Q: The target is a helix-turn-helix protein from Belliella: MRNITKDELKSKLAKKIKELREDRGWTQEELALKLNFKDKQAINRYEIQGANPTSYNLILLCKAFEINLNDLFDFLDD

The starting antibody Fv, with heavy and light chains each numbered sequentially: VH: EVQLVESGGGLVQPGGSLRLSCAASGFTFSDNFMHWVRQATGKGLEWVSGIKNADITLYPDSVKGRFTISRENAKNSLYLQMNSLRAGDTAVYYCARLQKTESGNYLYIDVWGQGTTVTVSS VL: DIQMTQSPSTLSASVGDRVTITCRASQSVSKWLAWYQQKPGKAPKLLIYKASTLQSGVPSRFSGSGSGTEFTLTISSLQPDDFATYYCKQTFFRATFGQGTKVEIK

Folding the sequences together gives this model.
């Protein structure tokens, strides 16, 4: 695993979440509904602002995408 | 009856352009994630584009920058604009509807059109 | 892109045979794997999605298994209607198909 800055991690994770969602044909509202969120604001923060999801919300994302946690962070495997 | 009917294929020279159309009927077109998939003669299947809406369009590297997927929901129509065509783009092009599983998470192609043939040849 | 490699490319079999086709992914695709059947001159038909779930209307002699990078389609007792080409497709990210396995009469 290579060294990664906090800002780089946030950017790559945001991109990964957006790519996974769009590849499945989900709008931000549809993903928010799958996570049982009230609206899309948290999804938008993850994808655009690079907010760092809690470990609990990372688990919810993995369950919604039906992937393993390592798949969400596969950009760490240069 | 759910149907997808492709049109717009034909013979074109390398570097040329074609626009494929797909007419959808028998279902609520606007709600569906749609793909284009191609198959060269005697070869396997290759995904070439997907669209949910204007903000969510998808391309593999092999066609990115050359192909543009679009849709007109009011006309129940899906399009593929293909530019800078190469011999390797010669194939039957299928329009494909994606459906979600009963869980709502997995996508699979449940309806295919009959295909339209694109031939890129000098 | 995620590469999908099927084996064998061509398989000769008789009615009643057990047929096994494998599909290997260049990286984990979890359970995001579908199998399609295609007959000459026709569009493909979905057989199995989510690696092991039979699509409605598909005969129970078809089964799928696997997760991660290795997947198997099995036809327990080959029937005349099953001579076709079979494709795996990963739907994990930027969908890709295997190159196909043609099942022919021996």
């Amino acid at each position: 695993m290579r060294n990664i800055t906090k800002d780089e991690l946030k950017s790559k994770l945001a991109k990964k979440i957006k790519e996974l969602r769009e590849d499945r044909g989900w709008t931000q509202e549809e993903l928010a509904l799958k996570l049982n969120f009230k609206d899309k604001q948290a999804i938008n923060r993850y994808e655009i602002q690079g907010a760092n999801p809690t470990s609990y919300n990372l688990i919810l994302l993995c369950k919604a995408f039906e992937i393993n946690l390592n798949d969400l962070f596969d950009f760490l495997d240069d | 009856e759910v149907q997808l009917v492709e049109s717009g294929g034909g013979l074109v020279q390398p570097g040329g352009s074609l626009r494929l159309s797909c007419a959808a009927s028998g279902f609520t077109f606007s709600d569906n994630f749609m793909h284009w998939v191609r198959q060269a003669t005697g070869k396997g299947l290759e995904w070439v584009s997907g669209i949910k809406n204007a903000d969510i369009t998808l391309y593999p590297d092999s066609v990115k920058g050359r192909f543009t997927i679009s849709r007109e929901n009011a006309k129940n129509s899906l399009y593929l604009q293909m530019n800078s065509l190469r011999a390797g783009d010669t194939a039957v092009y299928y329009c494909a509807r994606l459906q979600k599983t009963e869980s709502g998470n997995y996508l699979y192609i449940d309806v295919w059109g009959q295909g339209t043939t694109v031939t890129v040849s000098s | 892109d995620i590469q999908m490699t099927q084996s064998p490319s061509t398989l000769s079999a008789s009615v009643g045979d057990r047929v096994t086709i494998t599909c290997r992914a260049s990286q984990s695709v979890s359970k995001w794997l579908a199998w399609y059947q295609q007959k000459p001159g026709k569009a493909p038909k979905l057989l199995i999605y989510k690696a092991s779930t039979l699509q409605s209307g598909v005969p129970s002699r078809f089964s799928g298994s696997g997760s991660g990078t290795e997947f198997t389609l099995t036809i327990s007792s080959l029937q005349p209607d099953d001579f076709a080409t079979y494709y795996c497709k990963q739907t994990f990210f930027r969908a890709t198909f295997g190159q196909g396995t043609k099942v022919e009469i021996k």

All binding outcomes here are predicted from modeled target–binder complexes, so neither they nor the structures are measurements.

Q: Light S30, in CDR-L1, has no regular partner on the target. What does S30R do?

A: The predicted effect is neutral, and the starting design remains the incumbent. Arginine hydrogen-bonds to target N68 and the E66 backbone and rests against I67. Heavy K52 loses its salt bridge to target E30, which may cancel the gain.

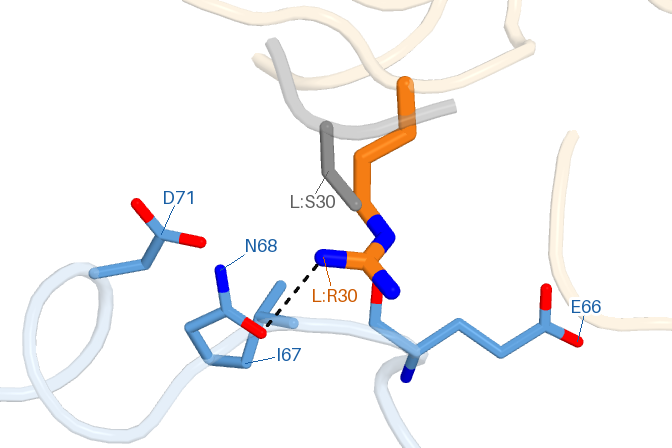
Light S30R near target E66, I67, N68 and D71, with the old side chain gray, the new one orange and target residues blue. Dashes in these pictures mark polar contacts in a single prediction; some don't hold up in repeat predictions, and the text doesn't count them.

Q: Heavy I56 lies against target E22 and T27, heavy G104 bonds through its backbone to K34, and light F92 contacts R24, I67 and D71. What about heavy I56Y and G104Y with light F92L?

A: The predicted effect is strongly negative. No reliable pose emerges. Two added rings may crowd the interface, but no single substitution can be blamed.

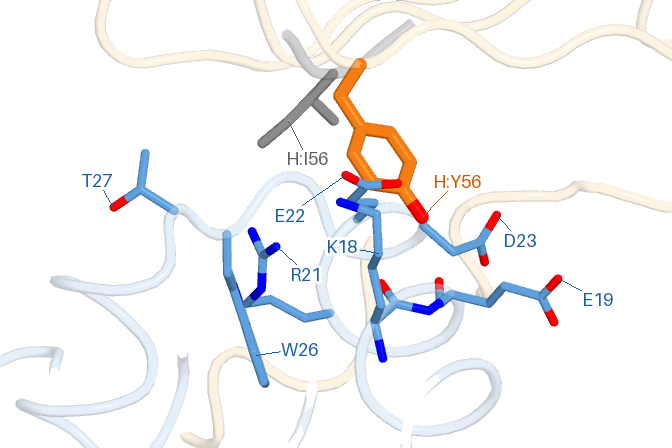
Heavy I56Y, overlaid on the incumbent's pose, near target E22, D23 and T27.

Q: Heavy A54, in CDR-H2, makes no lasting target contact. How does A54E fare?

A: This mutant has a neutral predicted effect and is not kept. Glutamate finds no partner either, so its charge probably sits too far away to matter.

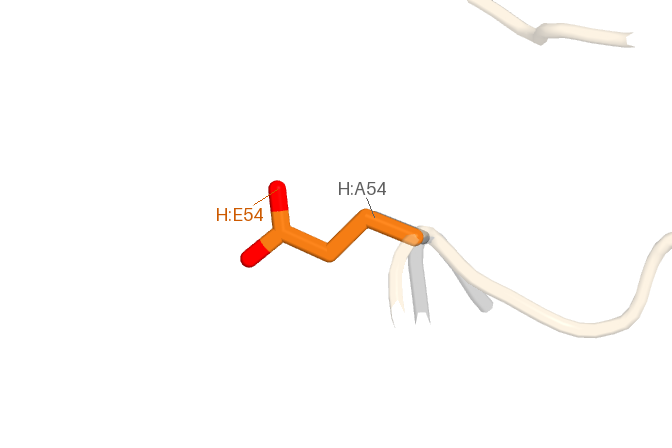
Heavy A54E, with no target residue close enough to draw.

Q: Heavy I56 touches target E22 and T27, heavy L58 touches E22 and D23, and light F93 covers E19, L20 and D23. Suppose they become heavy I56N, heavy L58K and light F93L?

A: Together they have a large negative predicted effect. The binder cannot be placed with confidence. Making two nonpolar heavy-chain contacts polar may cost packing, though the substitutions are not separated.

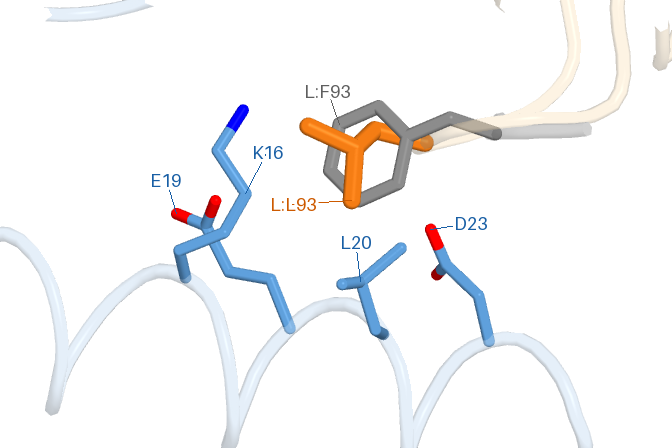
Light F93L beside target K16, E19, L20 and D23.

Q: Heavy F33, in CDR-H1, sits against target D23, R24 and G25. What happens with F33Y?

A: The predicted effect is sharply negative, and the pose becomes uncertain. Tyrosine adds only a hydroxyl, which perhaps lacks room or a bonding partner in this arrangement.

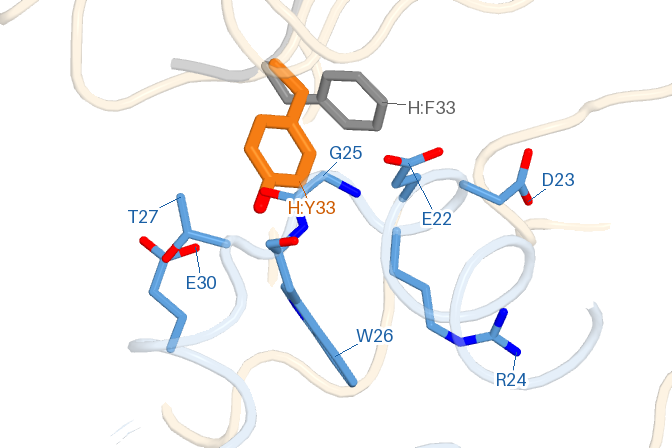
Heavy F33Y, superimposed on the incumbent's pose, near target D23, R24 and G25.

Q: And light F93Y, at the CDR-L3 ring covering target E19, L20 and D23?

A: Its predicted effect is negative. Tyrosine touches and hydrogen-bonds to E19 but leaves L20 and D23. New polar contacts elsewhere, including a salt bridge from light K50 to target E66, apparently do not compensate.

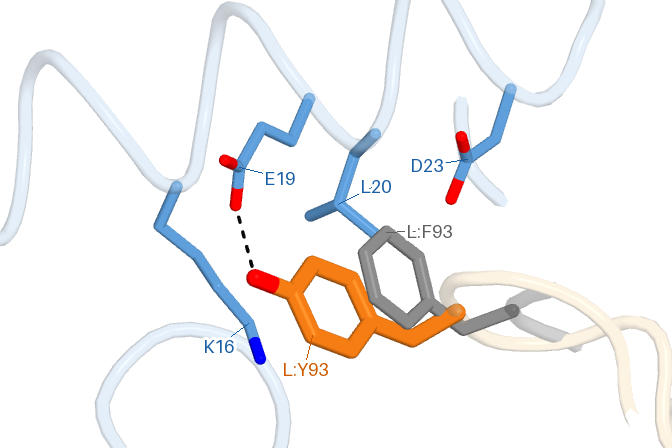
Light F93Y with target K16, E19, L20 and D23.

Q: Heavy D55, in CDR-H2, just grazes target E22. What comes of reversing its charge with D55K?

A: A negative effect is predicted. Lysine could pair with glutamate, but here it finds no stable partner. The binder shifts, losing heavy F33's packing while gaining hydrogen bonds to target R24 and G25. These contacts do not clearly explain the decline.

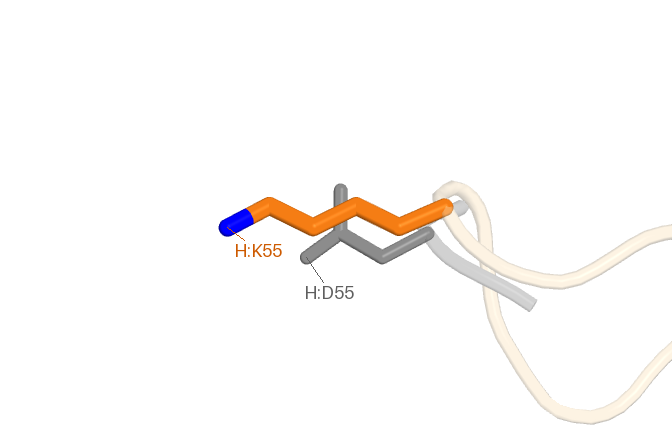
Heavy D55K, with the old binder laid onto the new pose and no target residue near enough to draw.

Q: Heavy N53 brushes target T27, light W32 leans on E66, and light F92 meets R24, I67 and D71. What about heavy N53M with light W32R and F92Y?

A: The mutant's predicted effect is heavily negative. It has no trustworthy pose. Altering two contacting aromatics may be the cause, but neither is isolated.

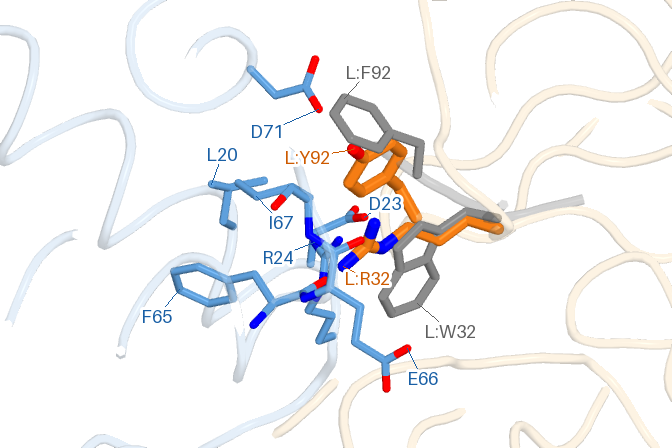
Light F92Y and W32R, overlaid on the incumbent's pose, near target R24, E66, I67 and D71.

Q: Heavy F33 contacts target D23 through G25, heavy N105 hydrogen-bonds to K34 and E66, and light S28 has no steady partner. How do heavy F33T, heavy N105T and light S28E fare?

A: The predicted effect is very negative, with no dependable placement. Threonine offers neither phenylalanine's broad face nor asparagine's amide, and either loss could contribute.

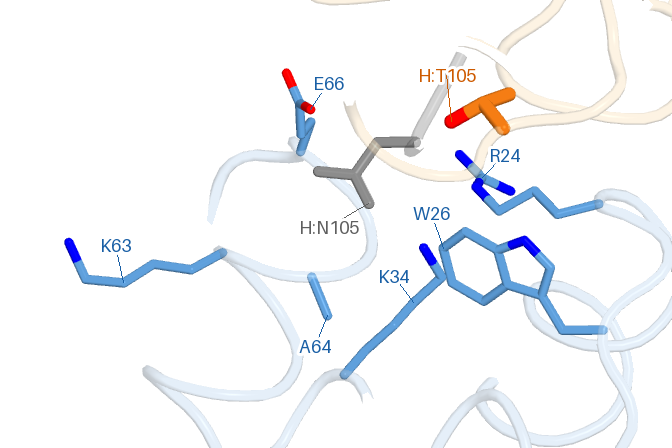
Heavy N105T, set on the incumbent's pose, near target W26, K34 and E66.

Q: Heavy Y106 has no consistent contact. Light F92 touches target I67 and D71, and the backbones of light F92 and R94 bond to R24 and D23, respectively. What follows from heavy Y106M with light F92N and R94K?

A: A large negative effect is predicted. The complex is too uncertain to read contacts from. Losing a nonpolar ring in CDR-L3 is one possible reason among several.

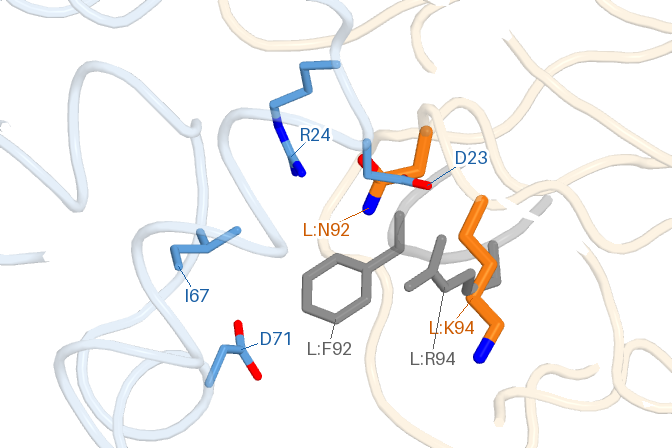
Light F92N and R94K, overlaid on the incumbent's pose, near target D23, R24, I67 and D71.

Q: What does light F93M do in place of the ring on target E19, L20 and D23?

A: The predicted effect is negative, so the starting design is still the incumbent. The binder repositions, with methionine against target G25 and its backbone bonded to that of D23. Heavy F33 loses its packing, and the new contacts seemingly fall short of replacing the old.

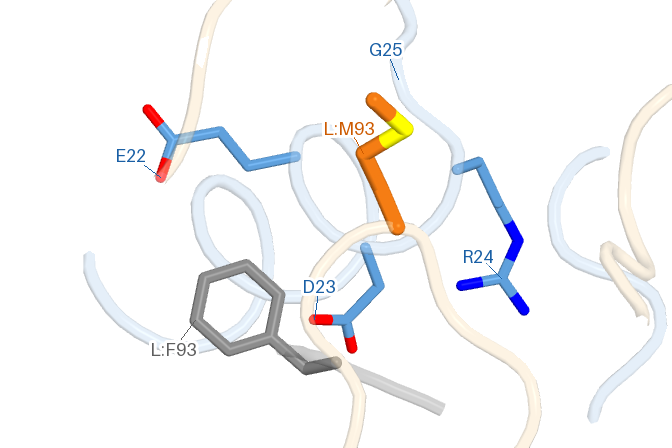
Light F93M near target E22 through G25, with the old binder laid onto the new pose.

Q: Heavy K100, in CDR-H3, sits near the like-charged target K34. Light T91 has no regular contact, and light F93 covers E19, L20 and D23. What about heavy K100P with light T91G and F93L?

A: The predicted effect is positive, and this mutant becomes the incumbent. Proline makes no steady contact, glycine skims target D23, and leucine nestles against D23 while its backbone hydrogen-bonds to it. Heavy K52 and I56 gain contacts with G25 and light Q27 bonds to K16, although heavy F33's packing goes.

Relieved charge repulsion and a more flexible CDR-L3 may both help. Since light F93L also appears in an unfavorable combination, it cannot take the credit alone.

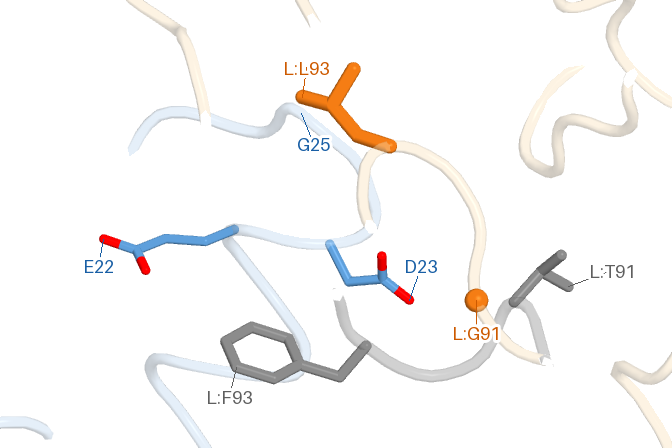
Light F93L and T91G near target E22, D23 and G25, with the old binder laid onto the new pose.

Q: Light L93 now rests on target D23 and bonds to it through the backbone. How does L93V compare?

A: Here the predicted effect is strongly negative. Valine keeps the backbone-to-backbone bond and touches D23, R24 and G25, but the other bond to D23 disappears. Heavy K52 and I56 lose their packing on G25, and heavy L58 leaves E22. Branching closer to the backbone may disturb the fit.

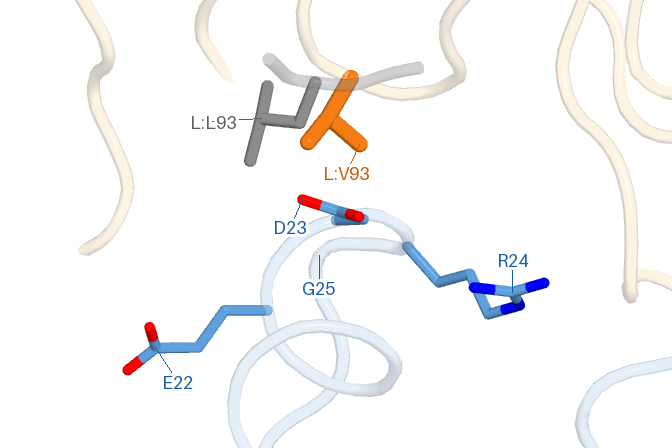
Light L93V beside target E22, D23, R24 and G25.

Q: In the incumbent, light F92 lies against target D23 and R24, its backbone bonded to D23. What about F92L alone?

A: This has a negative predicted effect. Leucine keeps those contacts, though heavy Y106 comes away from target E66. The larger, flat ring may fill the space better.

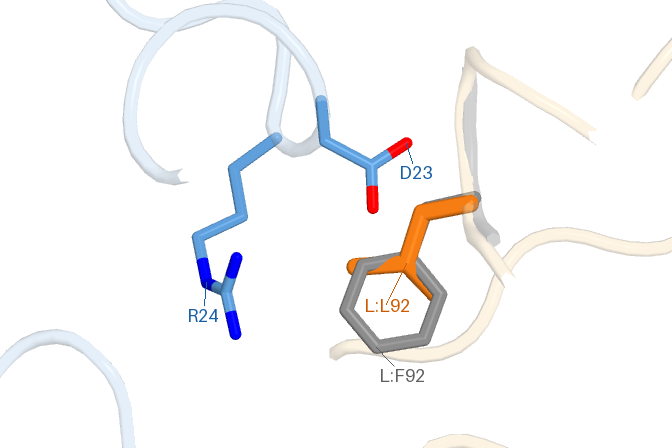
Light F92L with target D23 and R24.

Q: Heavy Y106, in CDR-H3, now leans on target E66 and hydrogen-bonds to the F65 backbone. What does Y106N do?

A: A positive effect is predicted, making this the new incumbent. Asparagine hydrogen-bonds to target R24 and E66, and an amide that both accepts and donates plausibly suits these opposite charges. Heavy S103 also bonds to E66 and light S30 meets I67, while heavy L58 and light R94 lose contacts with E22.

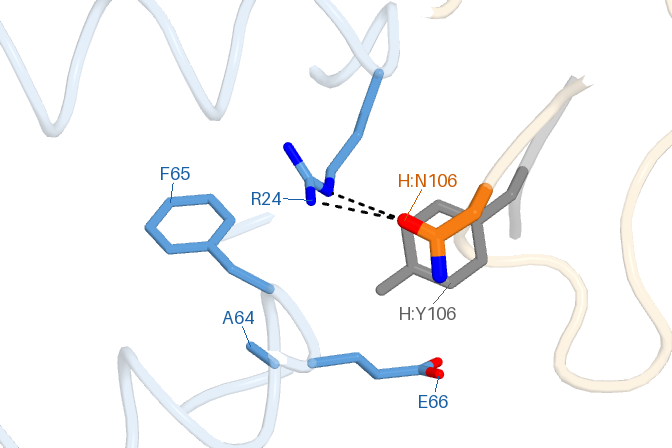
Heavy Y106N near target R24, A64, F65 and E66.

Q: Light S30 touches target I67, light L93 and R94 both engage D23, and R94 also bonds to the E19 backbone. What of light S30Y, L93V and R94P together?

A: Their predicted effect is severely negative. No convincing pose results. L93V is already unfavorable alone, and proline lacks the backbone NH that may hold D23.

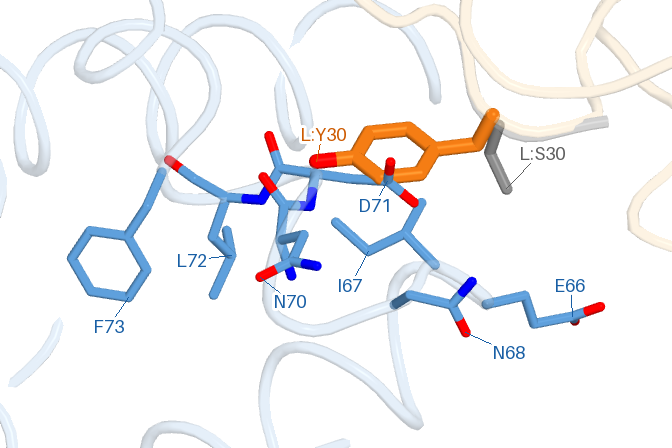
Light S30Y, superimposed on the incumbent's pose, near target E66, I67, N68 and D71.

Q: Heavy I56 contacts target G25, heavy N105 lies on W26 and bonds to K34 and E66, and light L93 holds D23. What about heavy I56H and N105S with light L93F?

A: The predicted effect is markedly negative, by a wide margin. Histidine moves to target T27. Serine bonds to E66 and the A64 backbone but loses W26 and K34, while phenylalanine spreads over D23 through G25 and drops a bond to D23. Heavy K52's packing on G25 also goes, and any of these losses could matter.

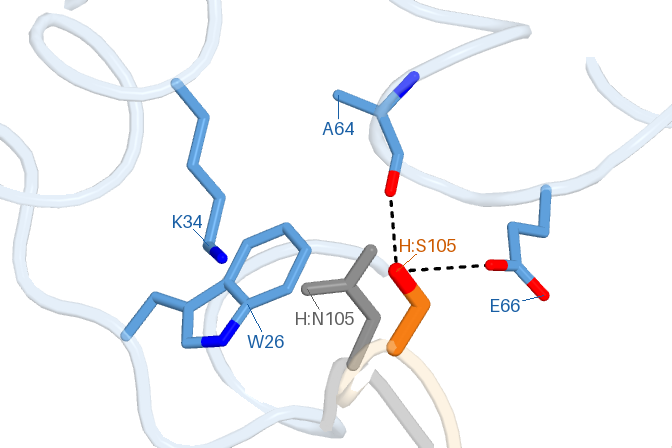
Heavy N105S near target W26, K34, A64 and E66.

Q: Which design is best overall?

A: The incumbent carrying heavy K100P and Y106N with light T91G and F93L. Its modeled interface is confident, and it is predicted to be far better than the start.

Its sequence is: VH: EVQLVESGGGLVQPGGSLRLSCAASGFTFSDNFMHWVRQATGKGLEWVSGIKNADITLYPDSVKGRFTISRENAKNSLYLQMNSLRAGDTAVYYCARLQPTESGNNLYIDVWGQGTTVTVSS VL: DIQMTQSPSTLSASVGDRVTITCRASQSVSKWLAWYQQKPGKAPKLLIYKASTLQSGVPSRFSGSGSGTEFTLTISSLQPDDFATYYCKQGFLRATFGQGTKVEIK

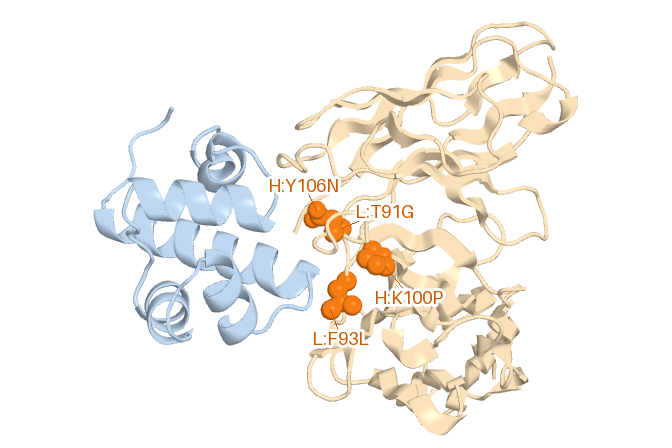
The final complex, with the target pale blue, the binder pale orange and side chains that differ from the start as orange spheres.

Q: What does this target want from a binder?

A: The predictions favor light residues 92 to 94 holding target D23 through their backbones, with phenylalanine at 92 and, in the final arrangement, leucine at 93. In CDR-H3 they favor small polar side chains: heavy S103, N105 and N106 share target E66, and the asparagines also reach K34 and R24. Heavy K52 supplies a positive charge for target E30 and joins nonpolar heavy I56 against G25. Light W32 covers target E66, while polar light Q27 and S28 reach K16, D71 and D74.

They disfavor valine at light 93, leucine at light 92 and, in the starting design, heavy F33Y, heavy D55K and tyrosine or methionine at light 93. Keeping positive charge away from target K34 may help, though that change is never isolated. Extra charges at the rim bring no predicted gain, even when they add contacts.